The starting design is a helical minibinder of 83 residues, modelled against a gamma-glutamylcyclotransferase from Labedella.

Target sequence: MTESHALFSYGTLRYPSVQLSTFGRELPTTEDALPGFVVSSVVITDEHVLAVSGTDVHPALVWTGSPDDVVRGAVLDVTTAELDAADTYEVDDYVRIAVRLASGRHGWAYVHRDGRPPA

Starting binder sequence: ESPEERELVRRFRQRVLRLFDFFNNFRGILSPELSRRAERFFSRFMELLPGYTIEDVRESEAEFLEINRLFYEALERARAAAQ

Its first helix supplies most of the interface, running from the target's Ser21 past the Tyr10 to Thr12 loop to the strand bearing Ser41. The second helix rests near the target's Val18, and the third near its Val57. All structures and binding changes here are computed, not measured. Each round alters the best design so far, called the template.

The first round changes the binder's Leu49, which lies against the target's Ser17 and Val18, to Lys. The predicted verdict is detrimental. Lysine finds no lasting partner, and although the binder's Phe71 gains contact with the target's Val57, the lost nonpolar cover probably matters more.

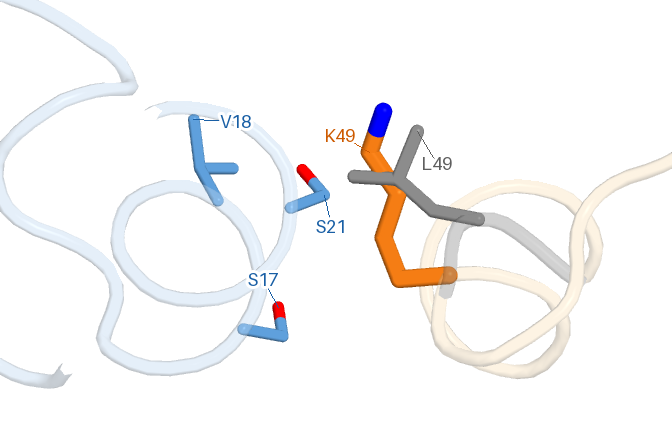
Leu49 to Lys near the target's Ser17, Val18 and Ser21, with the old side chain gray, the new one orange and target residues blue. Each close-up shows one of several predicted models, with close polar atoms joined by dashes; some don't hold up in repeat predictions, and the text doesn't count them.

Next come Asp21 to Thr and Asn68 to Trp. The aspartate hydrogen-bonds to the side chain and backbone of the target's Thr12, and the asparagine to the target backbone at Thr55 and Val57. For this variant, predicted binding strength shrinks sharply. No reliable pose emerges, perhaps because two polar anchors go at once.

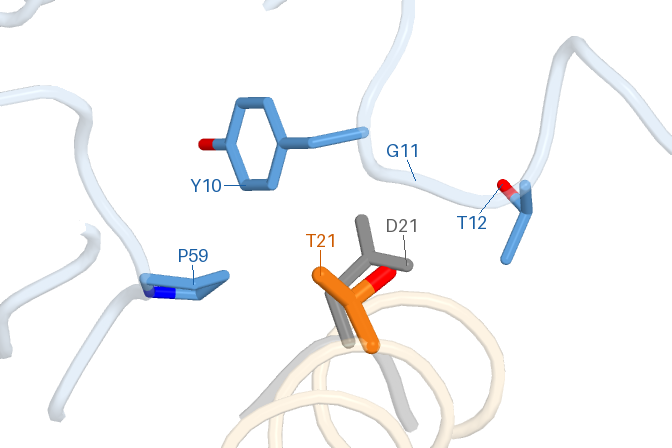
Asp21 to Thr beside the target's Tyr10, Gly11, Thr12 and Pro59.

Leu17 to Arg alters a first-helix residue touching the target's Thr12 and Val18. It has essentially no effect on modelled binding. Arginine keeps Val18 and meets the target's Leu13, so its long aliphatic stem may substitute for leucine.

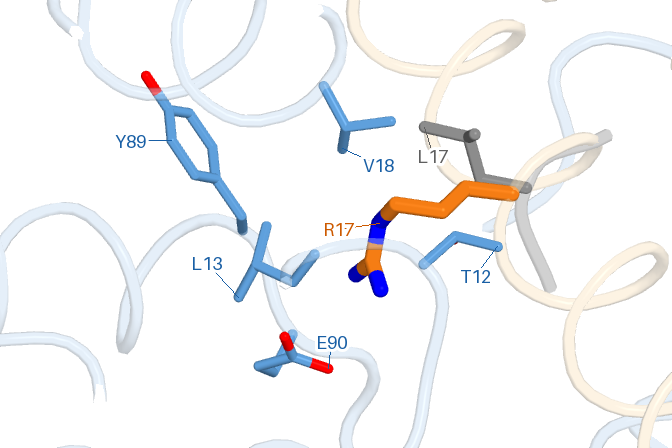
Leu17 to Arg among the target's Thr12, Leu13 and Val18.

Tyr72 to Leu removes a third-helix ring lying on the target's Val43, Thr55 and Val57. The replacement is predicted to be binding-neutral. Leucine still covers both valines, suggesting that nonpolar contact serves here without a ring.

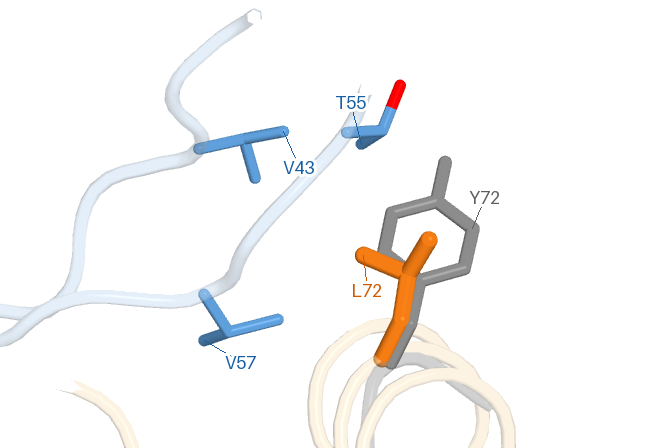
Tyr72 to Leu with the target's Val43, Thr55 and Val57.

Another round pairs Met46 to Phe, against the target's Tyr15, with Asn68 to Asp, at the backbone-binding asparagine. The computed verdict is strongly detrimental. Phe46 keeps Tyr15, but Asp68 bonds to the target's Ser53 instead of the backbone, and the binder's Asp21 loses a bond to Thr12. A carboxylate cannot donate hydrogen bonds as an amide does, a plausible cause, though neither replacement is isolated.

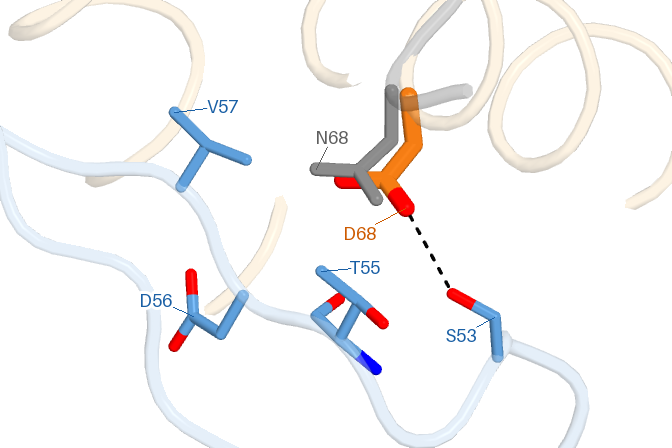
Asn68 to Asp near the target's Ser53, Thr55, Asp56 and Val57.

Leu75 to Gln puts an amide where leucine touches the target's Ser41. Predicted binding strength persists. Glutamine hydrogen-bonds to that serine while the binder's Arg79 loses its bond to the serine's backbone, possibly an even exchange.

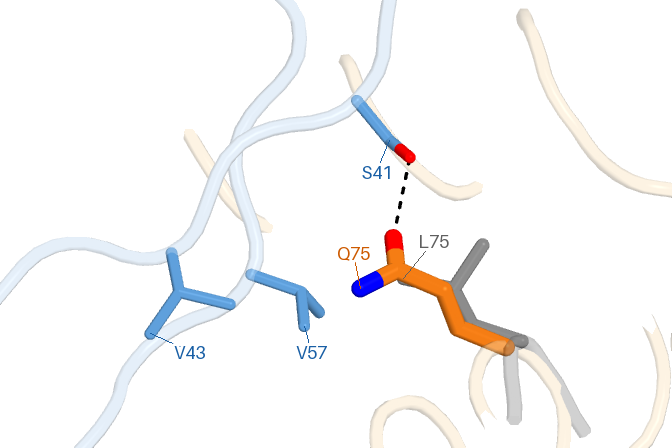
Leu75 to Gln beside the target's Ser41, Val43 and Val57.

Gln14 to Asn shortens a residue resting on the target's Tyr89, while Phe71 to Trp enlarges one grazing its Val57. Together they weaken modelled binding. Asn14 hardly reaches Tyr89, Trp71 holds no contact, and the binder's Phe26 slips off the target's Ser41 and Pro59. Either replacement could underlie this looser fit.

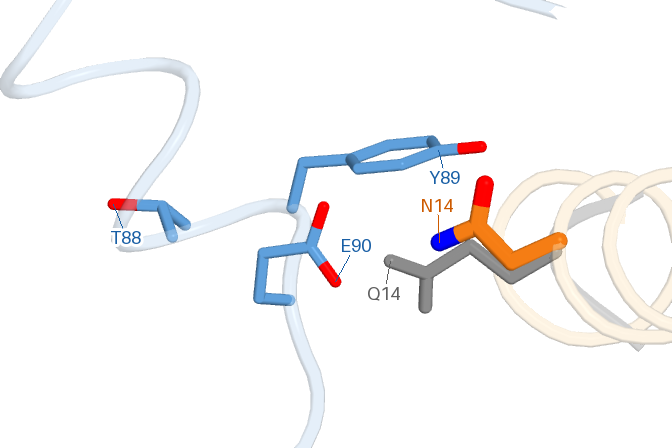
Gln14 to Asn near the target's Thr88, Tyr89 and Glu90.

Arg15 to Lys alters a salt bridge with the target's Asp56, and is joined by Phe26 to Arg, where the ring covers the target's Val39, Ser40, Ser41 and Pro59. The pair is a predicted loss for binding. Lysine preserves the bridge, whereas Arg26 only brushes Ser41, making the lost aromatic packing the likelier cause.

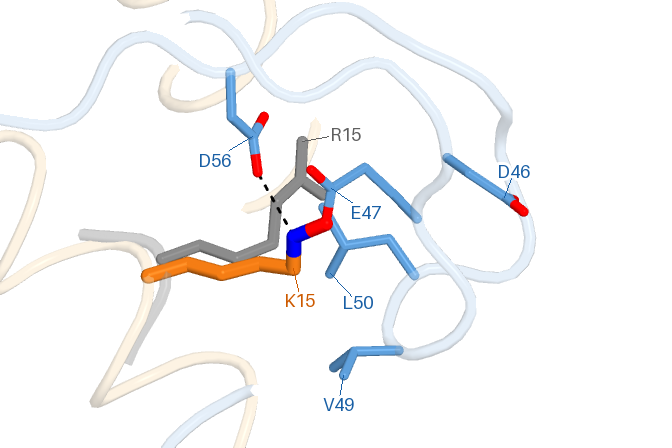
Arg15 to Lys near the target's Asp46, Val49 and Asp56.

Arg15 to Phe and Tyr72 to Lys revisit the Asp56 bridge and the ring over the target's valines. In the model, the combination proves detrimental. Phe15 lies on the target's Asp46 and Val49, while Lys72 bonds to its Thr55 and keeps Val57 but leaves Val43. Losing either the bridge or the valine cover could be responsible.

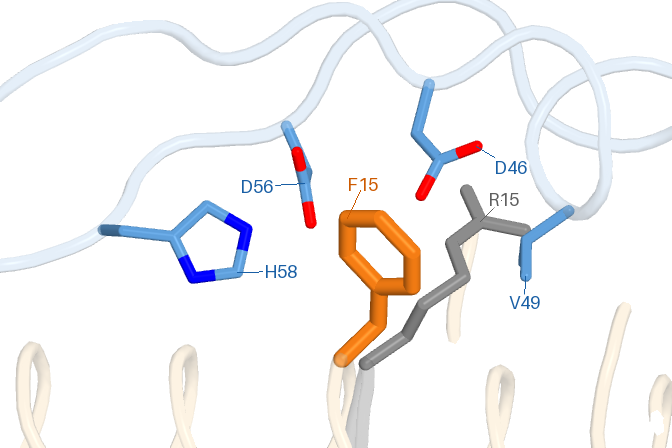
Arg15 to Phe near the target's Asp46, Val49, Asp56 and His58.

Asp21 to Met changes only the partner of the target's Thr12. Expected binding strength falls. Methionine fits against the target's Tyr10, Gly11, Thr12 and Pro59 but makes no hydrogen bonds, suggesting that this loop needs a polar partner as well as a close fit.

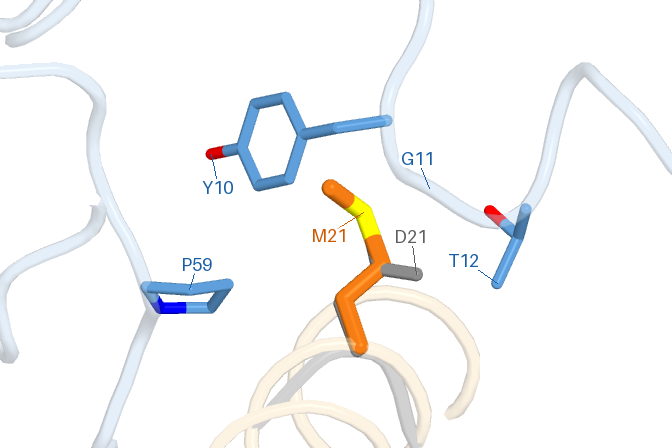
Asp21 to Met against the target's Tyr10, Gly11, Thr12 and Pro59.

Asn25 to Gln lengthens a first-helix residue touching the target's Tyr10 and Val39. It improves predicted binding and enters the template. The partners are unchanged, so the contacts do not explain the gain, though the extra methylene may ease the fit.

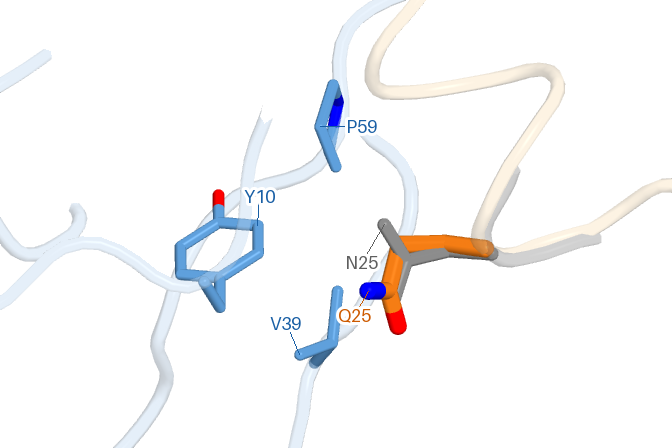
Asn25 to Gln with the target's Tyr10, Val39 and Pro59.

Gln14 to Arg returns to the residue on the target's Tyr89. It is computed to be binding-neutral, and the template keeps glutamine. Arginine retains Tyr89 and adds a salt bridge to the target's Asp46, whose benefit may be offset by the cost of shedding water.

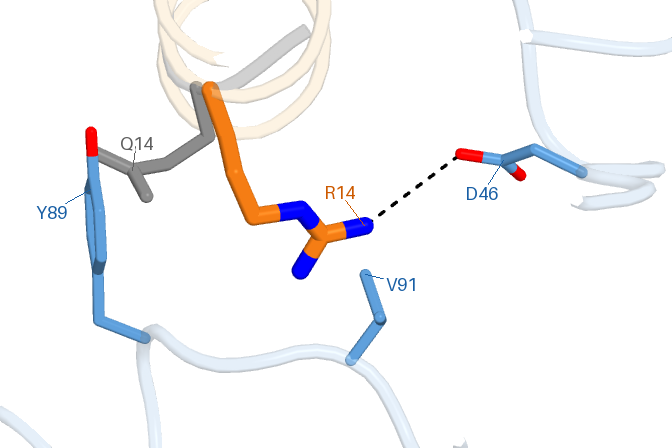
Gln14 to Arg near the target's Asp46, Tyr89 and Val91.

Pro50 to Leu affects a binder loop residue with no persistent target contact. The prediction is unfavorable. Leucine reaches the target's Leu20 and Ser21, so added contact does not account for the result; the loop may depend on proline's rigidity.

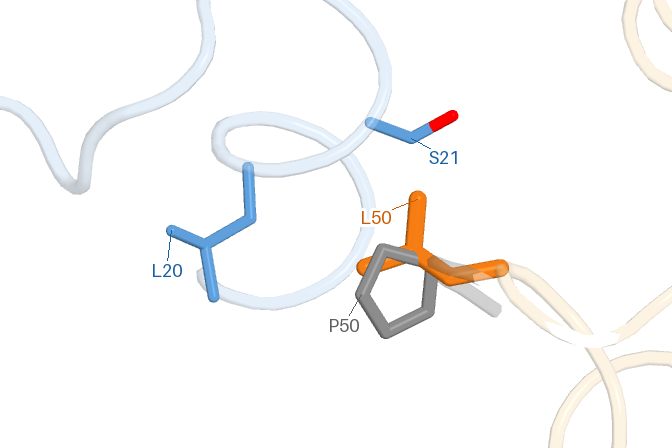
Pro50 to Leu beside the target's Leu20 and Ser21.

Leu49 to Gly strips a side chain now touching the target's Ser17, Val18 and Ser21, while Leu65 to Lys alters a third-helix residue currently without a stable partner. Modelled binding strength shrinks. Glycine contacts nothing and Lys65 merely skims the target's Ser53. The uncovered Val18 patch is a likely contributor.

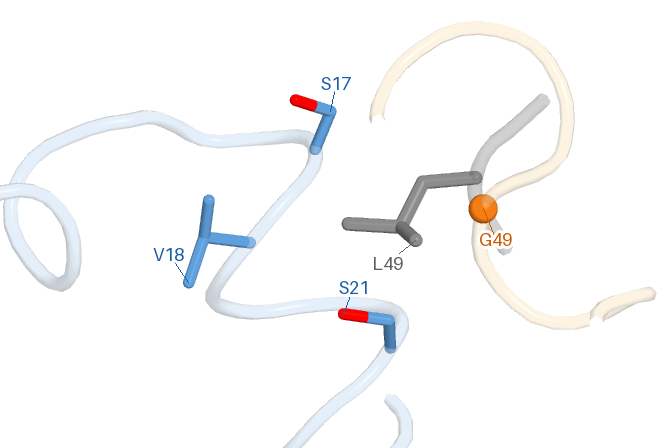
Leu49 to Gly near the target's Ser17, Val18 and Ser21.

Leu19 to Asp, at a first-helix residue just touching the target's Val57, accompanies Leu65 to Met, at the unpartnered position. They greatly weaken predicted binding. With no dependable pose the cause is uncertain, but a charge at position 19 might disrupt the binder's own helical packing.

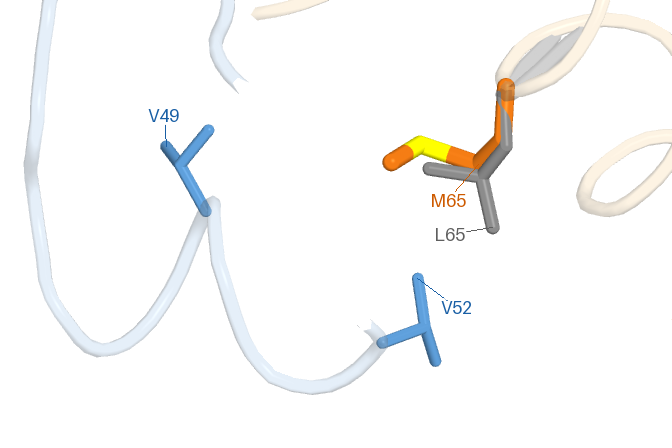
Leu65 to Met near the target's Val49 and Val52, with the variant overlaid on the earlier design's pose.

Leu49 to Lys recurs in the Gln25 template, where leucine covers the target's Ser17, Val18 and Ser21. It is a predicted loss for binding. Lysine again finds no partner, reinforcing the inference that this patch prefers a hydrophobic side chain.

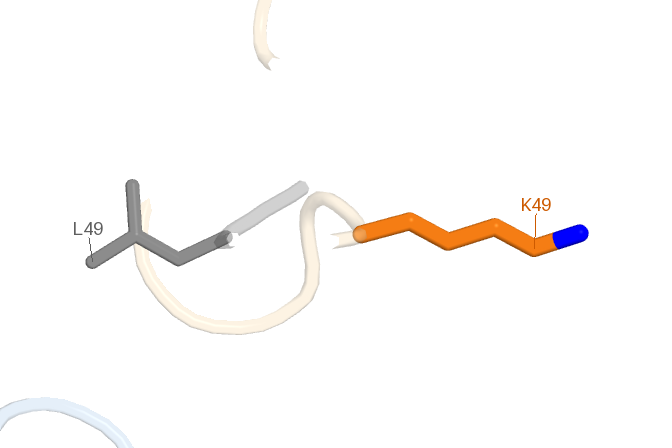
Leu49 to Lys, with the old binder overlaid on the new pose and no target residue near enough to draw.

Phe22 to Trp enlarges a first-helix ring set against the target's Ser41, Val57 and His58, and comes with Leu65 to Glu at the unpartnered position. The computed verdict is beneficial, and both are kept. Tryptophan retains those partners, hydrogen-bonds to Ser41 and takes over the target's Pro59 from the binder's Phe26. The binder's Asn68 also gains a bond to the target's Asp56, while Glu65 only grazes Ser53. The larger ring and its NH donor offer a plausible explanation, but the two replacements are not tested separately.

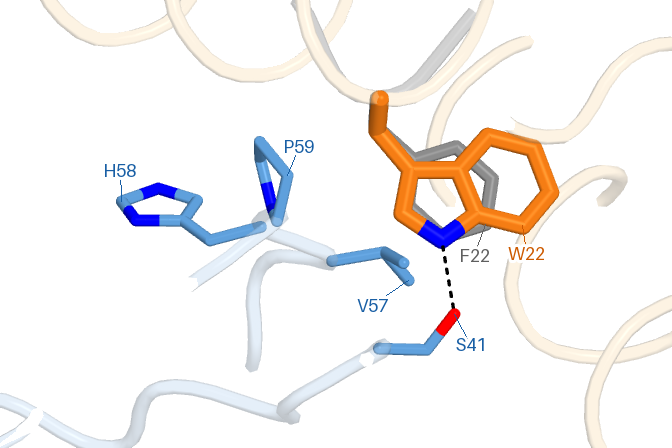
Phe22 to Trp among the target's Ser41, Val57, His58 and Pro59.

The best design overall carries Phe22 to Trp, Asn25 to Gln and Leu65 to Glu. Its interface is modelled with confidence, and it is predicted to bind far better than the start.

Final binder sequence: ESPEERELVRRFRQRVLRLFDWFNQFRGILSPELSRRAERFFSRFMELLPGYTIEDVRESEAEFEEINRLFYEALERARAAAQ

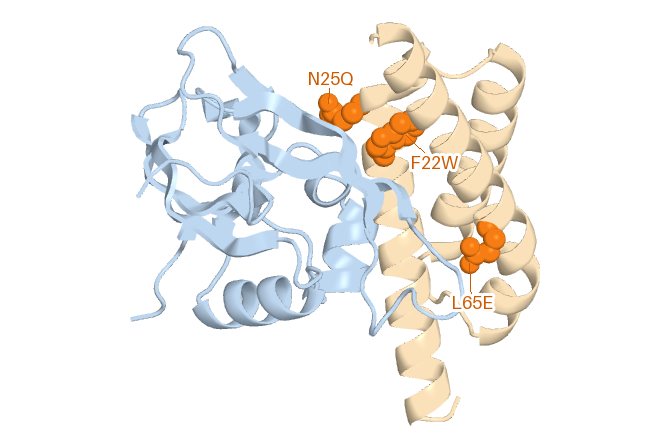
The final complex, with the target pale blue, the binder pale orange and side chains differing from the start as orange spheres.

Against this target, the predictions favor aspartate at binder position 21 for hydrogen bonds to the target's Thr12, glutamine at 25 against its Tyr10 and Val39, and leucine at 49 over its Val18. Evidence from paired replacements also supports tryptophan at 22 (with glutamate at 65), an aromatic ring at 26, a positive charge at 15 facing the target's Asp56, and an amide at 68 for the backbone at its Thr55 and Val57. Binder positions 14, 17, 72 and 75 each tolerate an alternative that preserves a main contact. The predictions disfavor trading the hydrogen bonds of Asp21 for packing alone, placing lysine at 49 and exchanging Pro50 for leucine, and, less certainly, introducing aspartate at 19 or 68.